Engineer: The target is a pYEATS domain-containing protein from Flavobacteriaceae.

Target sequence: MKATRFKINKGFENYNISQSYEYIGDDYWDWAVWIEAKKEDLEKIEFVTYNLHHTFINPVRVIKDRESKFKLETSGWGTFTIYAILTFTNNTIIQLEHELELEYPKKTLKSTKKK

Starting minibinder: DDEYARLVRAALYEARDVQEQEAYIRKLYRAMRDPENRRRVEAAVQPVYDELARSPEGRRIVDALAPMRRTPPGRYQAIPFLLHAYRVLNGLPQ

Backbone model:
Amino acid sequence: MKATRFKINKGFENYNISQSYEYIGDDYWDWAVWIEAKKEDLEKIEFVTYNLHHTFINPVRVIKDRESKFKLETSGWGTFTIYAILTFTNNTIIQLEHELELEYPKKTLKSTKKK
Amino acid sequence: DDEYARLVRAALYEARDVQEQEAYIRKLYRAMRDPENRRRVEAAVQPVYDELARSPEGRRIVDALAPMRRTPPGRYQAIPFLLHAYRVLNGLPQ
């Protein structure tokens, strides 16, 4: 067994998953996740593999675009844990976890014609 | 000629991978925020449903999507599910 090839570093201070979202309406969101880290630390990553909830079509997403901070953009509803596997240029691996948070907008009634 | 029909075709046949497909799909489901555009998008994807329904495997997908399409979030979600499933079933680039 070669389980020691893979290290999971809980509390990795150099790398975090950040997210954004936009409420589309009707309980549906547009959302994104990326790797938040210093530029020199992002340069050490070769690619990121995101594992999404199994109900997604093609739930294993490989992102190689460093300039976007390895950003994954998609859509949906409901919350789940996203797993990101960071594969480094020196062949080491880190797994990060992020609980996706999608919030409904807080409405102000004076802006009913903002569209 | 219809802009949503062109986006559907782009999502199916011009996208080179799933991330590029998502960019086209985003334009479709964001358009659905407006009820008139929603009708046009639904009309634009109907031929994809019709084509899938011609085979047993595609028909199972269409049947699975039918209850989803009748819910508020599911109307949006059905767009990416349909178009991704079409590409998977037809062996198009992922």

Analyst: Every structure and outcome here is a computed prediction, with no confirmation by experiment.

Engineer: The first round is Q19N+R38K. Binder Q19 hydrogen-bonds to target R61 and rests against I63, while binder R38 forms a salt bridge with target D26. Would this variant outcompete the starting design?

Analyst: Yes, it is predicted to, and both substitutions carry forward. The shorter side chains keep the R61 and D26 bonds but give up I63. Binder R26 and Y29 also lose their bonds to target D30, so the contacts don't explain the gain.

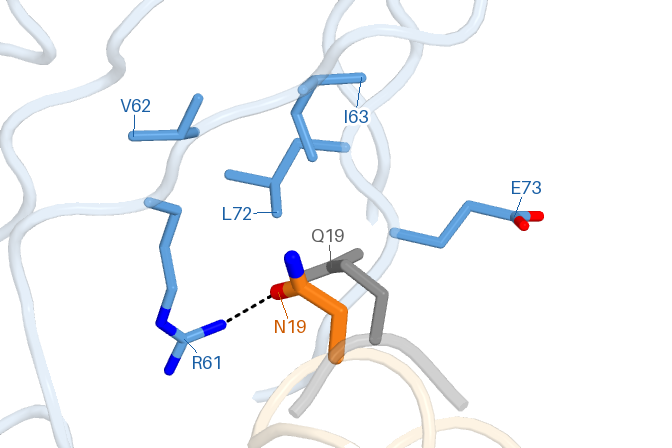
Q19N near target R61 and I63, with the old side chain gray, the new one orange and target residues blue. Only one of the repeated predictions is pictured each time, with dashes for its possible hydrogen bonds; a bond that most other predictions lack is treated as absent in the text.

Engineer: Next is R26K+H84M. Binder R26 lies against target D30, E73 and T74, bonding to both the backbone and the charged group of E73. Binder H84 touches target I57. Does this variant hold on more tightly?

Analyst: Seemingly not; its predicted grip is far looser, and no reliable bound arrangement emerges. Lysine may be unable to reproduce arginine's spread of hydrogen bonds, but replacing the histidine ring could matter just as much.

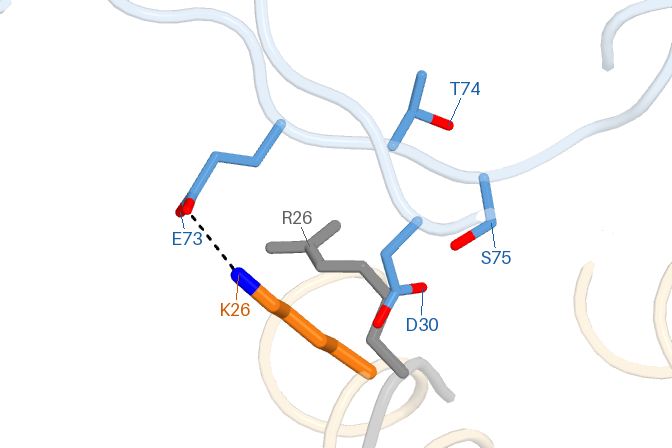
R26K near target D30, E73 and T74.

Engineer: Binder F81, on helix 5, rests against target I57. If F81R were the only difference from the best design so far, would binding remain the same?

Analyst: No, it is expected to increase, so F81R stays. R81 trades the I57 contact for a hydrogen bond to the backbone of target T55. This loop may suit a long hydrogen-bond donor better than a nonpolar ring.

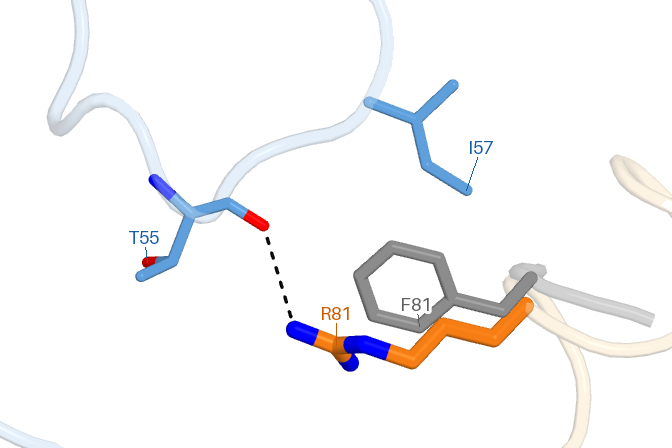
F81R beside target T55 and I57.

Engineer: Binder Y29 touches target I24, Y28 and S75. Binder Y76 touches target I24, D26 and Y28 and hydrogen-bonds to D26. Would Y29L+Y76Q outcompete the best design so far?

Analyst: No, it is predicted to lose heavily. L29 retains only target Y28, and Q76 just grazes target G25 and D26. The tyrosine rings probably cover the nonpolar patch around target I24 in a way these smaller side chains cannot.

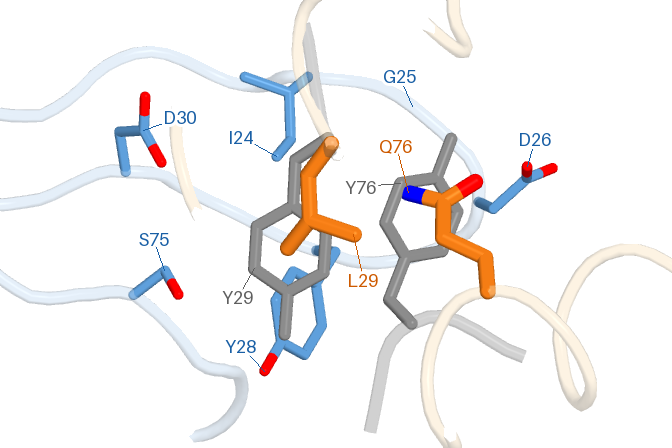
Y29L and Y76Q around target I24, D26 and Y28.

Engineer: Binder N19 hydrogen-bonds to target R61. Binder E22 forms a salt bridge with that arginine and a hydrogen bond with target T74. Does N19Q+E22D tighten the hold?

Analyst: Seemingly not; the modelled grip loosens. Those bonds survive and Q19 reaches target I63, but binder K38 loses target D26, and binder Q94 loses target N58. The altered side-chain lengths may shift how the binder sits, though neither substitution is isolated.

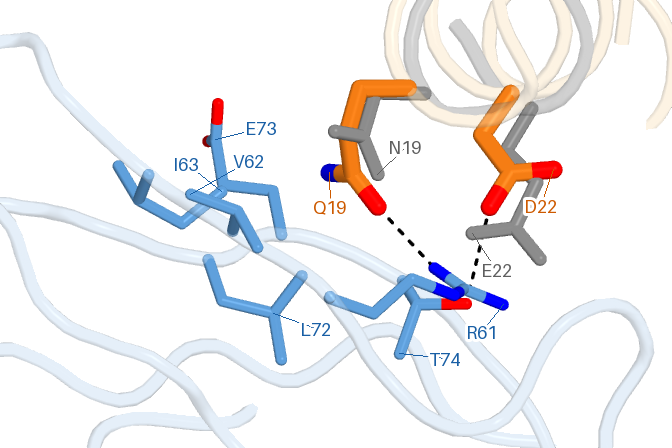
N19Q and E22D near target R61, I63 and T74.

Engineer: Now R33Y+Y76F+H84L+Q94D. Binder R33 pairs with target E22, bonds to the Y23 backbone and touches I24. Binder Y76 bonds to target D26, binder H84 touches target I57, and binder Q94 makes a backbone hydrogen bond with target N58. With only these differences, would binding stay the same?

Analyst: No, predicted binding falls sharply, leaving no dependable placement. Removing the charge at binder position 33 or the hydroxyl at 76 could contribute, but the four effects can't be separated.

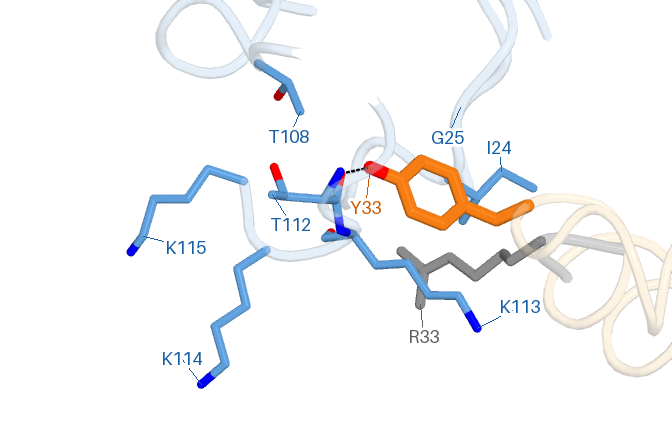
R33Y near target I24 and G25.

Engineer: E22Q+Y29L+R33Y+K38R changes binder E22, R33 and K38, which pair with target R61, E22 and D26 respectively, plus binder Y29 on the target's I24 patch. Would it outcompete the best design so far?

Analyst: No, it is expected to lose by a wide margin. R38 keeps its salt bridge, and Q22 still bonds to target T74 but no longer pairs with R61. L29 touches only target Y28, and Y33 skims target I24. Lost charge pairing and thinner packing probably add up.

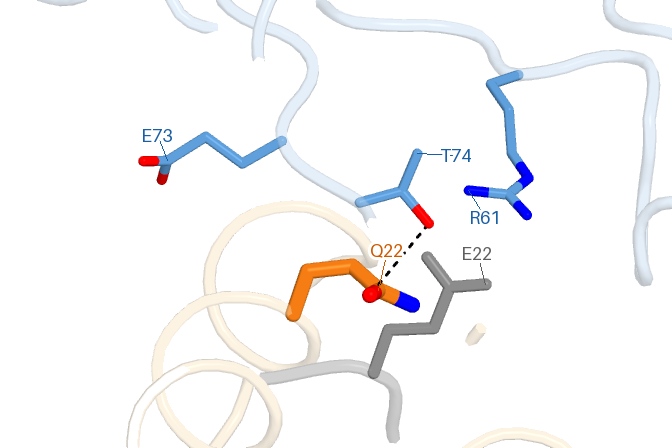
E22Q near target R61 and T74.

Engineer: Consider V18A+N19Q+K38R+E57A. Binder V18 touches target I57, N58 and R61, and binder N19 and K38 bond to target R61 and D26. Binder E57 has no steady contact. Does this variant grip more tightly?

Analyst: Seemingly not; its computed grip is much weaker. Q19 and R38 keep those bonds and A57 stays out of contact, but A18 reaches only target R61. Reduced coverage of the target's I57 loop may outweigh contacts gained elsewhere.

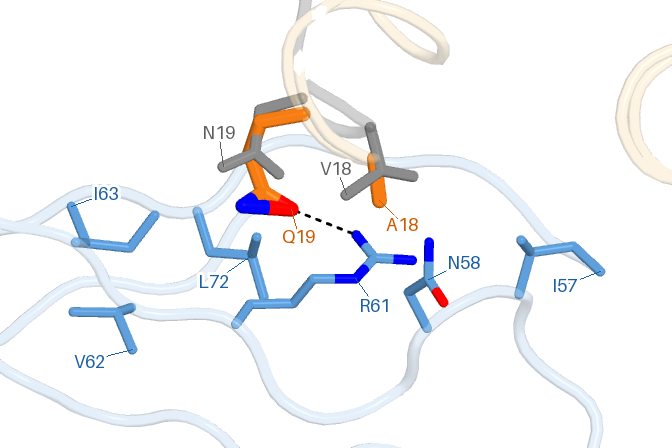
V18A and N19Q near target I57, N58, R61 and I63.

Engineer: Binder Y76 covers target I24, D26 and Y28, and binder Q94 has its backbone bond with target N58. If Y76N+Q94N were the only difference, would binding be unchanged?

Analyst: No, it is predicted to decrease. N94 preserves the backbone bond, whereas N76 touches only target Y28 and loses the hydrogen bond to D26. That suggests asparagine is too short to stand in for the tyrosine.

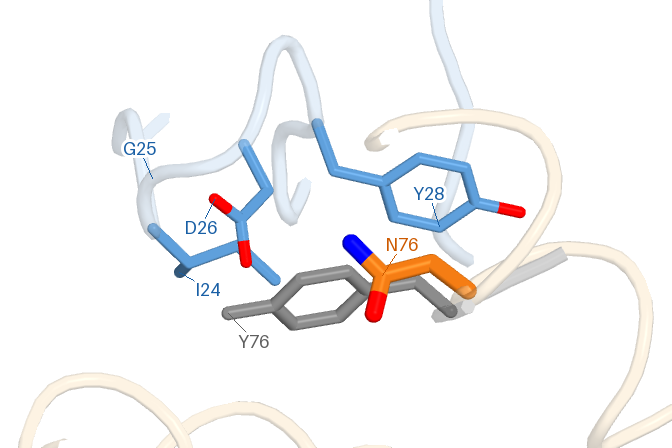
Y76N near target I24, D26 and Y28.

Engineer: Binder R30 forms salt bridges with target E22 and D30, and binder R81 bonds to the target's T55 backbone. Would R30Y+R81S outcompete the best design so far?

Analyst: No, the prediction has it losing. Y30 lies against both acids and hydrogen-bonds to target D30, but has no charge to offer them. S81 only brushes target I57. Either the lost charge pairing or serine's short reach could be responsible.

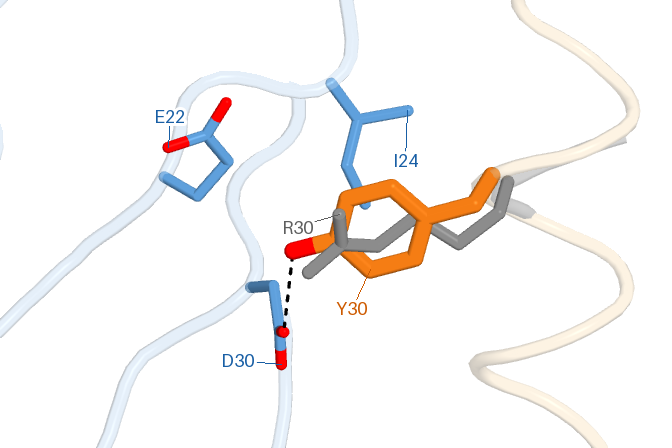
R30Y near target E22, I24 and D30.

Engineer: Binder R33 engages target E22, Y23 and I24, while binder R81 reaches target T55. Does R33P+R81N hold the target more tightly?

Analyst: Seemingly not; the predicted hold slackens. P33 keeps only target I24, and N81 hardly reaches target I57. Both arginines' polar bonds are gone, a plausible cause, and proline may also strain helix 2.

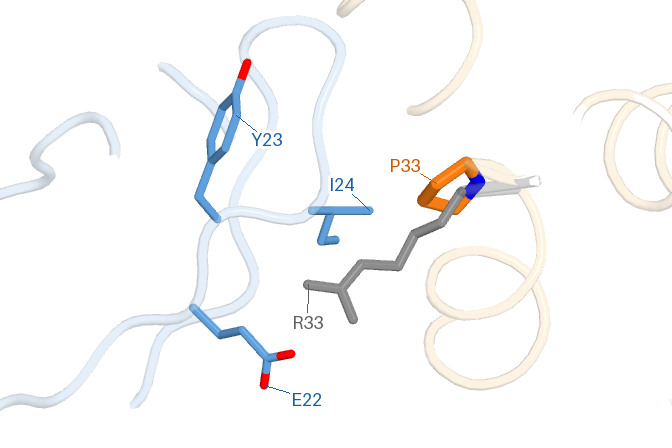
R33P near target E22, Y23 and I24.

Engineer: Next is V18Q+R39A+P73N+L82V. Binder V18 touches target I57, N58 and R61, and binder P73 touches target D27. Binder R39 and L82 have no steady target contact. Would binding remain the same with just these changes?

Analyst: No, it is predicted to increase, and all four carry forward. Q18 keeps valine's partners, A39 and V82 remain out of contact, and N73 hydrogen-bonds to the backbone of target D26 and D27. Binder Q77 settles against target Y28 and W77, while binder R30 loses its bridge to target E22. Asparagine's amide, which can bond where proline cannot, may help, but no substitution earns the credit alone.

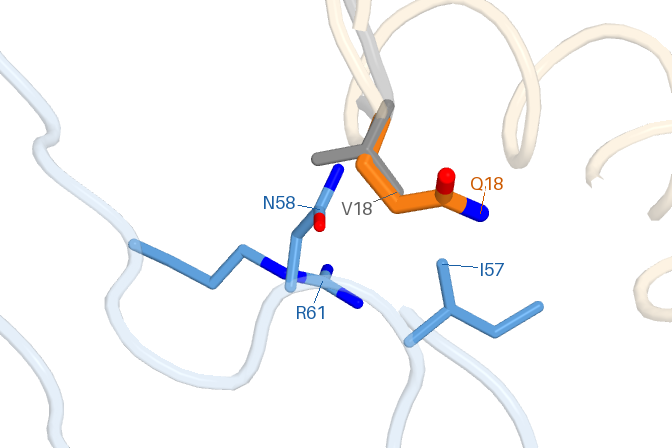
V18Q near target I57, N58 and R61.

Engineer: Binder N19 bonds to target R61, binder K38 and P72 meet target D26, and binder H84 touches target I57. Would N19H+K38H+P72M+H84F outcompete the best design so far?

Analyst: No, it is predicted to fall far behind, with no trustworthy complex to inspect. Histidine is mostly neutral, so it probably replaces lysine poorly beside target D26, though the other substitutions may also hurt.

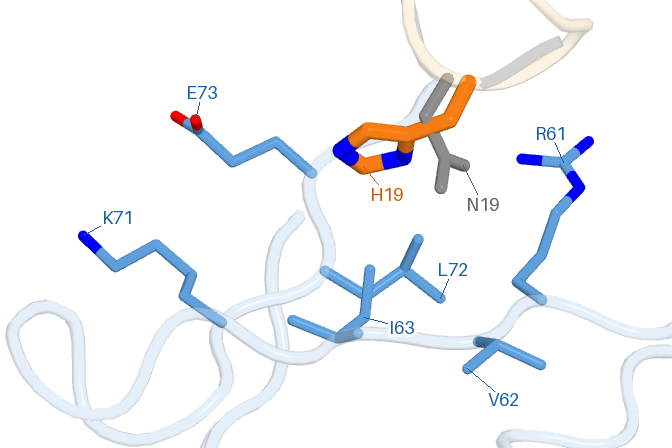
N19H near target R61 and I63, with the variant laid onto the earlier design's pose.

Engineer: Binder Y29 and Y76 share target I24 and Y28, and binder R33 and K38 pair with target E22 and D26. Does Y29L+R33N+K38S+Y76F hold on more firmly?

Analyst: Seemingly not; the modelled grip weakens greatly, and the binder's position becomes uncertain. Neutral N33 and S38 cannot form salt bridges, and leucine offers less surface than tyrosine, so several supports probably go at once.

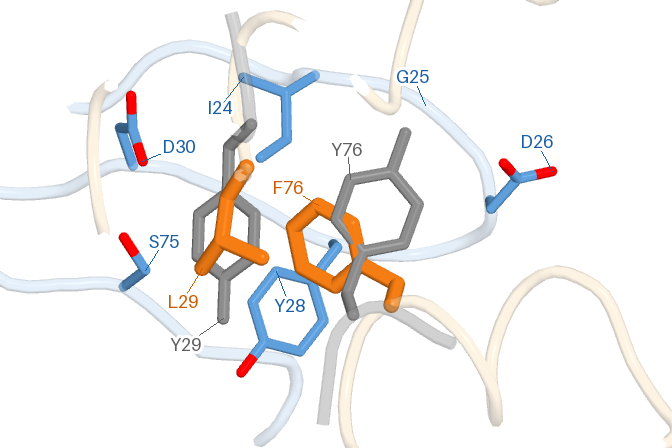
Y29L and Y76F near target I24, D26 and Y28, with the variant overlaid on the earlier design's pose.

Engineer: Binder N19 hydrogen-bonds to target R61. If N19Y were the only difference, would binding remain the same?

Analyst: No, it is expected to decrease. Y19 lies against target R61 and I63 and bonds to the V62 backbone instead. Binder Q18 gains a bond to target N58 but leaves I57, and binder Q94 loses its bond to N58. The bulky ring may nudge the binder into a poorer fit.

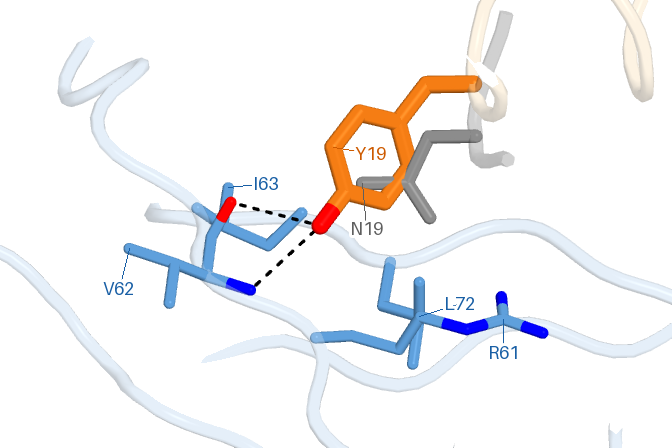
N19Y near target R61, V62 and I63.

Engineer: Now Q18K+Y76R+P80N+R81F. Binder Q18 touches target I57, N58 and R61, and binder Y76 covers the target's I24 patch. Binder P80 grazes target I57, and binder R81 now only skims target T55 and I57. Would this outcompete the best design so far?

Analyst: No, it is predicted to lose badly, without settling into a credible complex. K18 could repel target R61, and R76 removes an aromatic ring from the patch, but these are inferences from chemistry alone.

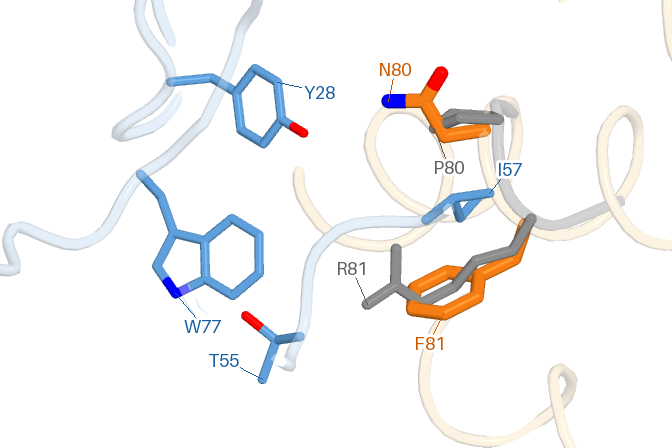
P80N and R81F near target T55, I57 and W77, with the variant placed on the earlier design's pose.

Engineer: Binder N19 and E22 both bond to target R61, binder P72 touches target D26, and binder Q77 lies against target Y28 and W77. Does N19S+E22R+P72I+Q77Y give a tighter hold?

Analyst: Seemingly not; the predicted hold is far weaker, and the new contacts can't be read reliably. E22R would put a positive charge beside target R61, making repulsion a reasonable suspect, though it isn't tested alone.

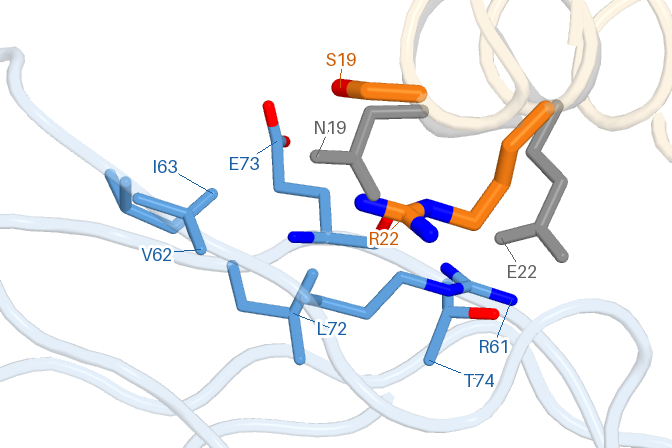
N19S and E22R near target R61 and T74, with the variant superimposed on the earlier design's pose.

Engineer: Binder Q18 rests against target I57, N58 and R61. With Q18L as the sole difference, would binding stay the same?

Analyst: No, computed binding decreases. L18 keeps target N58 and R61 but misses I57. Binder N19 and Q94 lose their hydrogen bonds, although binder R30 regains target E22. Nonpolar valine also reaches I57, so leucine's shape may matter more than its lack of polarity.

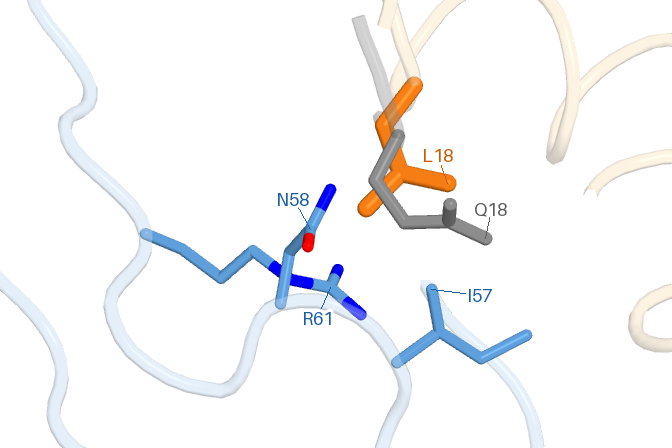
Q18L near target I57, N58 and R61.

Engineer: Which design comes out best overall?

Analyst: The one carrying V18Q+Q19N+R38K+R39A+P73N+F81R+L82V. It is predicted to bind far better than the start, with a confidently modelled interface.

Final sequence: DDEYARLVRAALYEARDQNEQEAYIRKLYRAMRDPENKARVEAAVQPVYDELARSPEGRRIVDALAPMRRTPNGRYQAIPRVLHAYRVLNGLPQ

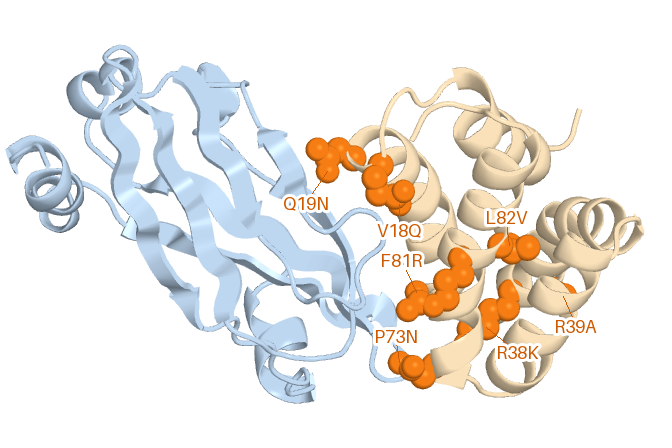
The final complex, with the target pale blue, the binder pale orange and side chains that differ from the start as orange spheres.

Engineer: What does this target want from a binder?

Analyst: The predictions favor aromatic packing surrounded by matched charges. Binder Y29 and Y76, from helices 2 and 5, cover target I24 and Y28. Positive side chains at binder positions 26, 33 and 38 meet target E73, E22 and D26 respectively, while binder E22 supplies a negative partner for target R61.

They also favor amides around that core. Binder Q18 fits against target I57, N58 and R61, compact binder N19 bonds to target R61, binder N73 bonds to the backbone of the target's D26 loop, and binder Q77 rests on target Y28 and W77. Binder H84 and Q94 add contact with target I57 and N58. Arginine is favored over phenylalanine at binder position 81, although its bond to target T55 doesn't persist in the final design.

The predictions disfavor leucine at binder position 18 and tyrosine at 19, each tested alone. Shrinking the interface tyrosines and neutralizing or reversing the paired charges also look costly, though that evidence comes from combined substitutions.